# Antibody mutations against a Haemophilus DUF1871 family protein

The antibody Fv described here covered a largely helical surface of a DUF1871 family protein from Haemophilus, together with an adjoining loop. The patch mixed aspartates with hydrophobic and polar side chains. All structures and binding outcomes were computed, and none came from an assay.

Target sequence: MEINEIRTIFLKYWDPILIGDNELLIDEYDNYVNSMFGYLKRDNIDIDDIVDLLILFENEMGVETDLYTKRNVASKLIK

Starting design: VH: QVQLKESGPGLVAPSQSLSITCTVSGFSLTGYLVHWVRQPPGKGLEWLGVIFLDGVPNYNSALMSRLSINRDNSKSQVFLKLNSLQTDDTAIYYCARSEVLSRGKFDYWGQGTLVTVSA VL: DIQMTQSPASLSASVGETVTITCRASENVDTRVAWYQHKQGKSPQLLVYNANNLAEGVPSRFSGSGSGTQFSLKINSLQPEDFGSYYCQHGYSYPLTFGGGTKLEIK

The two are predicted to dock like this:
Amino acid sequence: MEINEIRTIFLKYWDPILIGDNELLIDEYDNYVNSMFGYLKRDNIDIDDIVDLLILFENEMGVETDLYTKRNVASKLIK
Amino acid sequence: QVQLKESGPGLVAPSQSLSITCTVSGFSLTGYLVHWVRQPPGKGLEWLGVIFLDGVPNYNSALMSRLSINRDNSKSQVFLKLNSLQTDDTAIYYCARSEVLSRGKFDYWGQGTLVTVSA
Amino acid sequence: DIQMTQSPASLSASVGETVTITCRASENVDTRVAWYQHKQGKSPQLLVYNANNLAEGVPSRFSGSGSGTQFSLKINSLQPEDFGSYYCQHGYSYPLTFGGGTKLEIK
């Protein structure tokens, strides 16, 4: 899974601060994109781990998406 | 200061259910995982399960038909329930904390609570 | 499920000796193995994580090694406070499992 693929998934399916339609802000999640890229290199990561990581990212931003959103993002990242 | 403390019933009859509460302080259940571990008398440590940050549990395969783990984030509590008790469920029950992706790093443990299953 | 086979089940040693406890995983767990000390009447205490990282506050006489399926905990210059039980645990995938334990008795 490449950085650009993760960024696209985050902007399209995660987008917890609702900026995905703003072309000037497409790199706003890049700290989390880079972190996720590193975690996805692990051979023992699963969907529950990825959902937990998204929860930690949301805690840092002070936001919350519903569980379906996070599980949908996680399933797209794992393929 | 990170702390975990188990509170359980002490003595329970066979065929009944066991309920134990882990009360945590110094961290949030939305930031760290809580695991349950038990030790029967004279035996080794046995991992029972975990509750993930989103409230979904994962269980020991041998016990999953009798075991449930839930939580209440607003009370900083994690709950263990074990149904259809047998005498070999007698053990000291612990809760322990781990970070996300640190499955083999239980850095803080409760002091444990003894549960005896006896007629 | 991944099984952890720990040996020996018990051992006795004198203060100042070096002991080694081993653990074998039934399948590859990379370096995702931890070691715990458990003294009677106390909570378990993390000694080593990810095979060879010493936990905070643990004396440097403890060390871990291994990868894949073979792991060891070594205690150099054994001290009286080191008696108790020791457990390996894999953290590779759920469910997590512990080894059967090693009871260390000091002569």

Antibody residues carry H: for the heavy chain or L: for the light chain, and target residues have no prefix. Numbering is sequential along each chain and follows no antibody scheme. Each mutant was made from and compared with the current lead, meaning the best design so far, initially the starting design.

## H:F52W/H:R103K/L:D30E

These mutations were expected to hurt binding severely. In the starting design, H:Phe52 in CDR-H2 lay against Asp48 and Asp52, H:Arg103 in CDR-H3 paired with Asp49 and bonded to the Asn44 backbone, and L:Asp30 sat near the similarly charged Asp43. The mutant could not be placed reliably on the target, so its contacts offered no explanation.

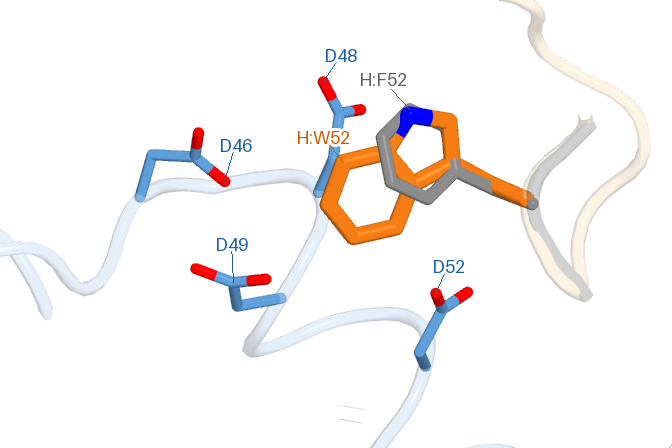
H:F52W near Asp46, Asp48, Asp49 and Asp52, with the old side chain gray, the new one orange and target residues blue. Here and below, any dashes link polar atoms that lie close in one sampled model; some don't hold up in repeat predictions, and the text doesn't count them.

## H:V56I/L:G91L

This pair was also expected to hurt badly. Isoleucine at H:56 only grazed Arg71, as valine had, and L:Leu91 lost the glycine's faint contact with Asn44. In CDR-H3, H:Val100 lost contact with Leu53 and H:Leu101 with Arg42, suggesting that added bulk had disturbed that loop.

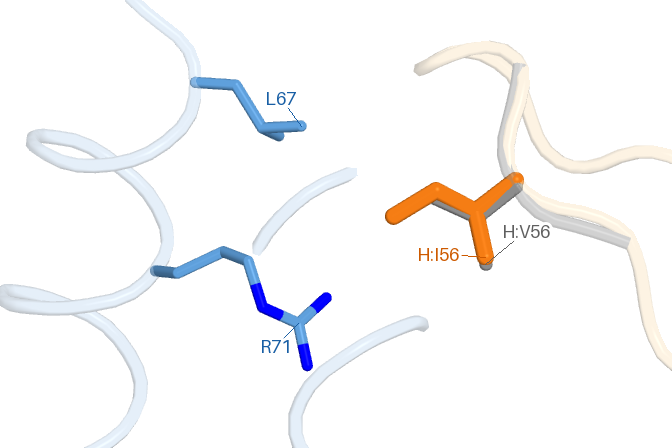
H:V56I beside Leu67 and Arg71.

## H:F52R/H:D54S/H:G55E

These CDR-H2 mutations were expected to help. H:Arg52 kept the phenylalanine's contacts with Asp48 and Asp52 and added salt bridges to Asp46 and Asp49. H:Asp54 had paired with Arg71 and touched Val51 and Leu67, but sat close to the negative Asp52. Serine gave up those contacts and formed a backbone hydrogen bond with Asp52. H:Glu55 made no lasting contact.

A better charge match to the aspartates was the likely benefit, though no mutation was tested alone. The mutant became the current lead.

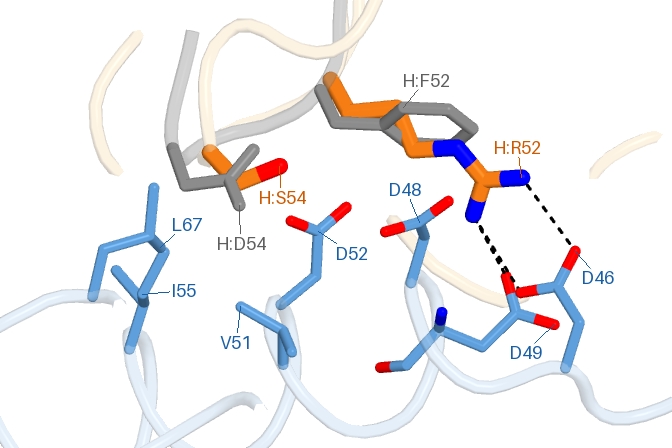
H:D54S and H:F52R with Asp46, Asp48, Asp49, Val51, Asp52, Ile55 and Leu67.

## H:T30S/H:G31S/H:S54T

The prediction was that this set would hurt. In CDR-H1, H:Ser30 kept the backbone hydrogen bond to Asn59, while H:Ser31 only brushed Leu56 and Asn59. H:Thr54 rested against Val51 but lost the bond to Asp52, and H:Val56 lost contact with Asp48. The extra methyl group may have shifted CDR-H2.

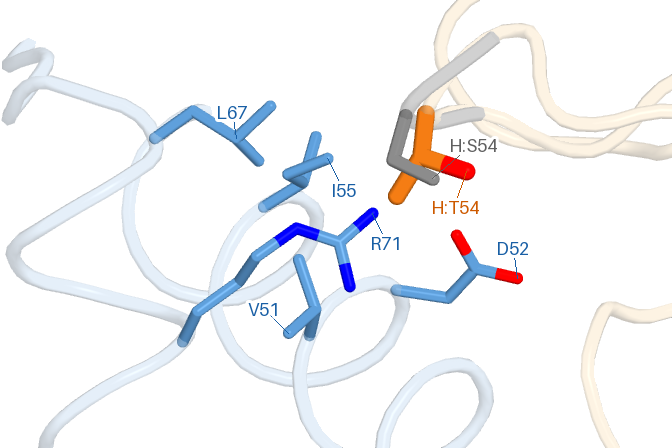
H:S54T near Val51, Asp52, Ile55, Leu67 and Arg71.

## H:V34I/H:S54D/H:E55G

This combination was expected to hurt considerably. The restored H:Asp54 lost the serine's bond to Asp52 and put negative charge near both Asp48 and Asp52, while H:Arg52 lost its bridge to Asp46. Neither H:34 nor H:55 engaged the target before or after. Repulsion at H:54 was the most plausible cause.

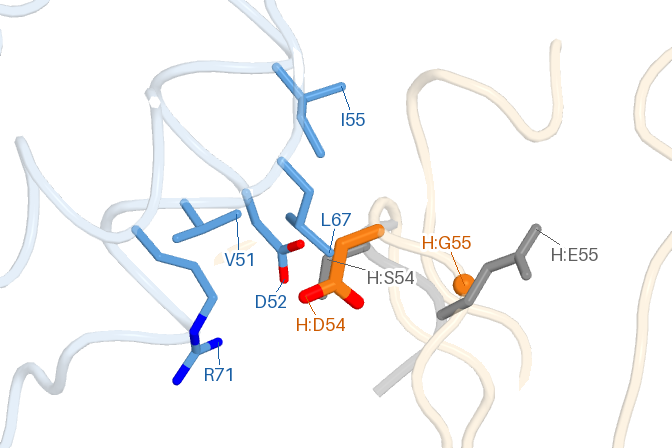
H:S54D and H:E55G with Val51, Asp52, Ile55, Leu67 and Arg71.

## H:L53N/L:R32L/L:Y92N

Together, these were expected to hurt. H:Leu53 had nestled against Asp52, Ile55 and Leu56, but asparagine retained only the backbone bond to Asp52. L:Asn92 likewise kept its backbone bond to Asn44 while losing the tyrosine's contact surface with Asp43 and Asn44. L:Leu32 removed a positive charge near Arg42, apparently too little to offset the lost packing.

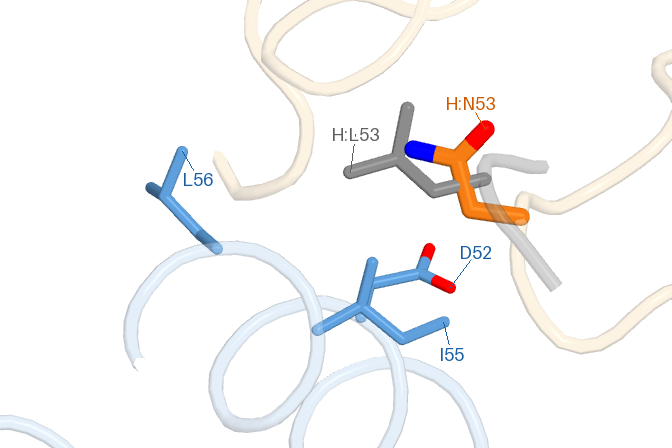
H:L53N beside Asp52, Ile55 and Leu56.

## H:L33Y/H:L101I/H:R103K

This mutant was expected to hurt binding as well. H:Tyr33 hydrogen-bonded to Asp52, which leucine had scarcely reached, and H:Lys103 kept the arginine's interactions while adding a bridge to Asp46. However, H:Ile101 lost the backbone bond to Arg42 despite staying against Tyr39, Asp49 and Leu53, and H:Val100 left Leu56. Branching close to the backbone may have altered the fit of CDR-H3.

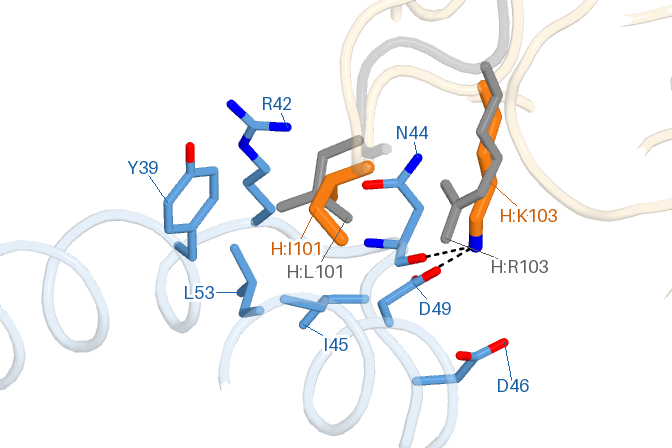
H:L101I and H:R103K with Tyr39, Arg42, Asn44, Ile45, Asp46, Asp49 and Leu53.

## H:L101W/L:D30Y

These larger side chains were expected to hurt. H:Trp101 kept the contacts with Tyr39, Leu53 and the Arg42 backbone bond, but traded Asp49 for Leu56. Meanwhile H:Val100 lost Leu56, and H:Arg103 lost its bond to Asn44, so the ring may have displaced neighboring residues. L:Tyr30 replaced a potentially repulsive approach to Asp43 with packing, which did not rescue the mutant.

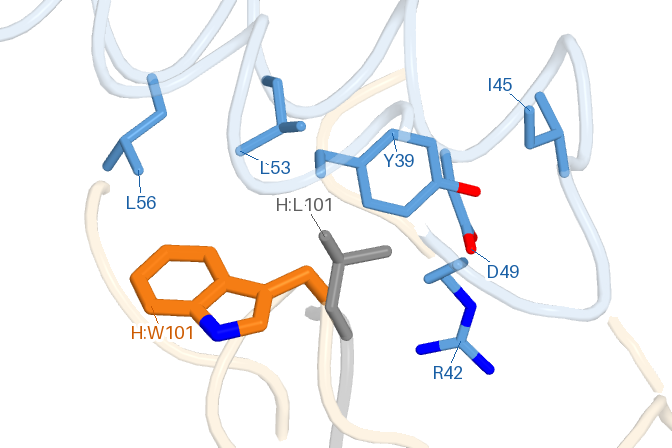
H:L101W among Tyr39, Arg42, Ile45, Asp49, Leu53 and Leu56.

## H:T30S/H:G31N/H:V34I

This CDR-H1 set was expected to help. Where glycine had hardly reached Leu56, H:Asn31 lay against it and hydrogen-bonded to Asn59. H:Ser30 preserved the backbone bond to Asn59, and H:Ile34 stayed out of contact. Elsewhere, H:Arg52 gained a bridge to Asp52 and H:Val100 regained Leu53.

The asparagine's reach and polar amide offered the clearest explanation, although its effect was not isolated. All three mutations passed into the current lead.

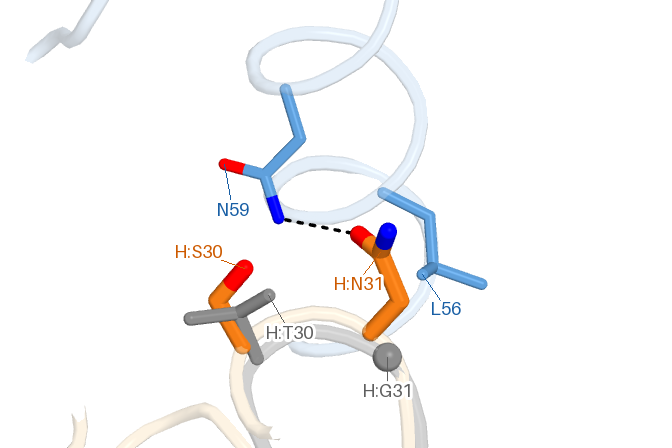
H:T30S and H:G31N beside Leu56 and Asn59.

## H:S30L/H:L53Y/H:V100G

Here the mutations were expected to hurt greatly. Glycine at H:100 removed the side chain that had rested on Asp52, Leu53 and Leu56. H:Tyr53 kept the leucine's packing partners but lost the backbone bond to Asp52. H:Leu30 added contact with Asn59, yet H:Asn31 lost both Leu56 and Asn59. Poorer coverage of the helix probably contributed.

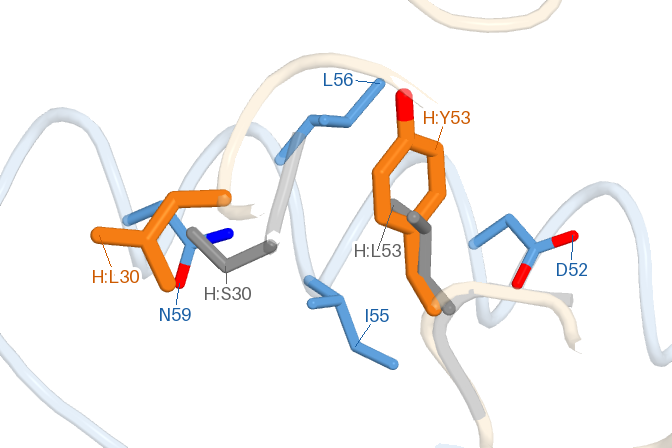
H:L53Y and H:S30L with Asp52, Ile55, Leu56 and Asn59.

## H:L101W/L:G91R/L:Y92G

Binding was expected to be hurt sharply by this set. H:Trp101 reached Ser35, Leu56 and Phe57 but gave up the leucine's packing against Arg42 and Asp49, and H:Leu53 lost Leu56. In CDR-L3, L:Arg91 found no steady partner, and L:Gly92 lost the tyrosine's packing and backbone bond with Asn44. The tryptophan's wider reach apparently could not compensate for a loosened hold on the target loop.

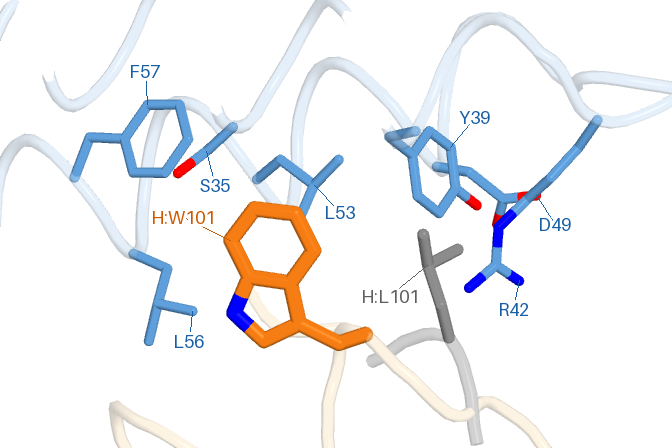
H:L101W with Ser35, Tyr39, Arg42, Asp49, Leu53, Leu56 and Phe57.

## H:L53A/L:D30S

This pair was expected to hurt substantially. H:Ala53 kept the backbone bond to Asp52 and still touched Ile55, but no longer packed against Asp52 or Leu56. H:Arg52 also lost its bridge to Asp46. These losses seemed to outweigh a new hydrogen bond from L:Ser30 to Asp43 and added contacts from CDR-H3.

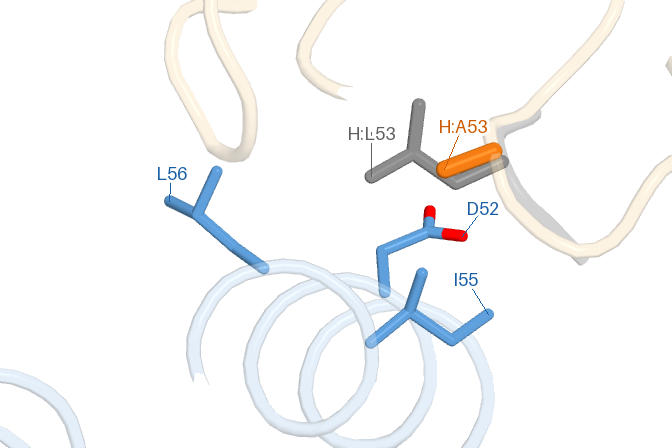
H:L53A beside Asp52, Ile55 and Leu56.

## H:R52N/H:L53N/L:S93A

These mutations were expected to hurt a great deal. They removed the arginine that bridged Asp46, Asp49 and Asp52, along with the adjacent leucine covering Ile55 and Leu56. L:Ser93 had only skimmed Asn44. No dependable binding arrangement emerged, so blaming the lost charge and hydrophobic surface remained an inference from the old contacts.

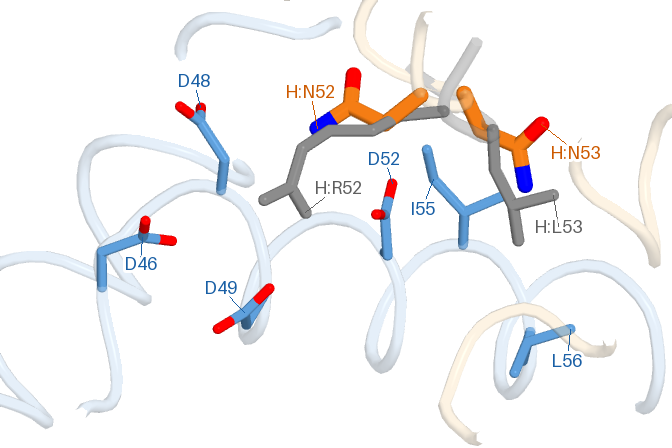
H:R52N and H:L53N with Asp46, Asp48, Asp49, Asp52, Ile55 and Leu56.

## H:N58K/L:L96F

The prediction was that this pair would help. H:Asn58 in CDR-H2 had made no lasting contact, whereas the longer, positive lysine formed a salt bridge with Asp46. L:96 stayed off the target with either side chain. H:Arg52 gave up Asp48 and Asp52, but H:Ser54 gained Val51, H:Val56 regained Asp48, and L:Tyr92 bonded to Asp43.

The new charge pair was a plausible cause, though an indirect effect of L:Phe96 could not be excluded. Both mutations entered the current lead.

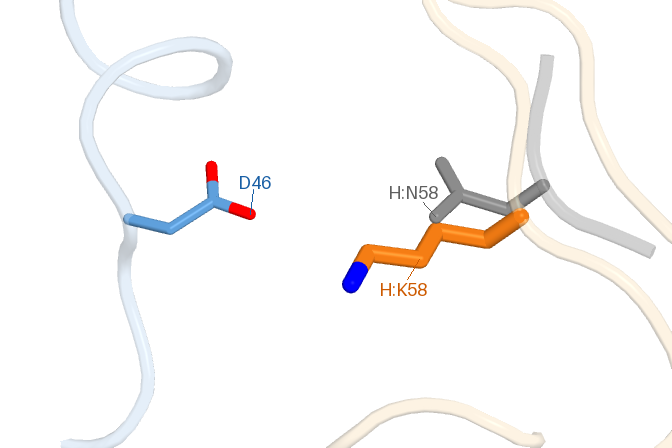
H:N58K beside Asp46.

## H:L53N/H:R103Y

This mutant was expected to hurt binding markedly. H:Asn53 kept Ile55 and the backbone bond to Asp52 but lost the leucine's packing against that aspartate. H:Tyr103 forfeited the salt bridge to Asp49 and found no replacement. H:Val100 also lost Leu56, and H:Leu101 lost its bond to Arg42, suggesting a wider disturbance of CDR-H3.

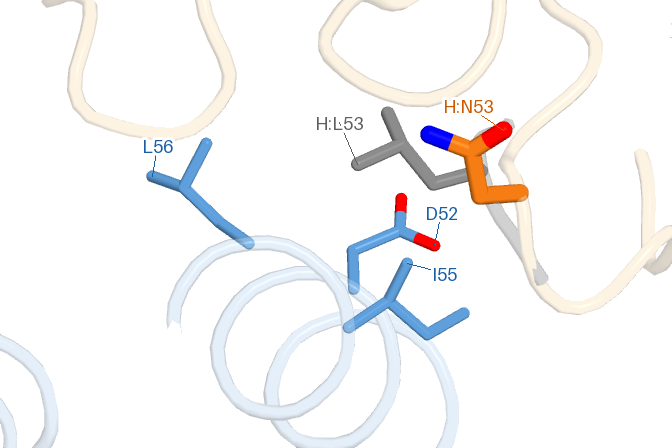
H:L53N near Asp52, Ile55 and Leu56.

## Final design

The best design overall carried H:T30S/H:G31N/H:V34I/H:F52R/H:D54S/H:G55E/H:N58K/L:L96F. It was predicted to bind far better than the starting design, and its interface was modelled with confidence.

Final sequence: VH: QVQLKESGPGLVAPSQSLSITCTVSGFSLSNYLIHWVRQPPGKGLEWLGVIRLSEVPKYNSALMSRLSINRDNSKSQVFLKLNSLQTDDTAIYYCARSEVLSRGKFDYWGQGTLVTVSA VL: DIQMTQSPASLSASVGETVTITCRASENVDTRVAWYQHKQGKSPQLLVYNANNLAEGVPSRFSGSGSGTQFSLKINSLQPEDFGSYYCQHGYSYPFTFGGGTKLEIK

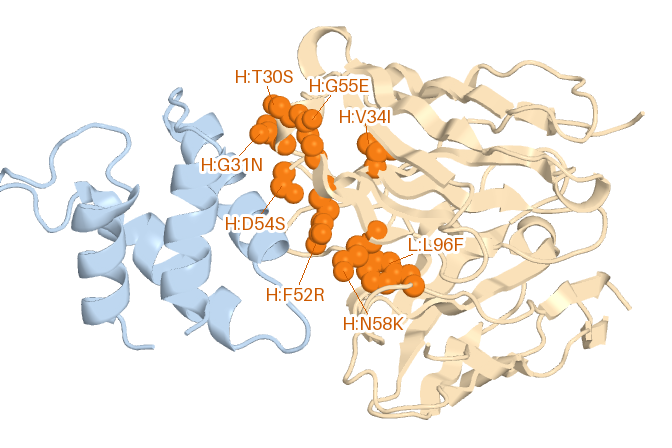
The whole final complex, with the target pale blue, the binder pale orange and side chains that differ from the start as orange spheres.

## What this target wants from a binder

The predictions favored positive side chains facing the aspartates: H:Arg52 against Asp46 and Asp49, H:Lys58 against Asp46, and H:Arg103 against Asp49. Nearby, H:54 was best as a small, neutral serine, with aspartate and threonine both appearing in poorer designs.

Along the helices, they favored medium-sized aliphatic residues: H:Leu53 against Asp52 and Ile55, H:Val100 against Asp52, Leu53 and Leu56, and H:Leu101 against Tyr39 and Leu53. At the edges, H:Asn31 supplied an amide for Asn59, and L:Tyr92 an aromatic side chain for Asp43 and Asn44.

The changes to avoid were negative charge at H:54, loss of positive charge at H:52 or H:103, replacement of either interface leucine, bulk at L:91, and shrinking H:100 or L:92. Removing the like-charge pairings at L:Asp30 or L:Arg32 never rescued a mutant. Because every mutant combined several mutations, these preferences were inferred from patterns across designs and were not established for any single position.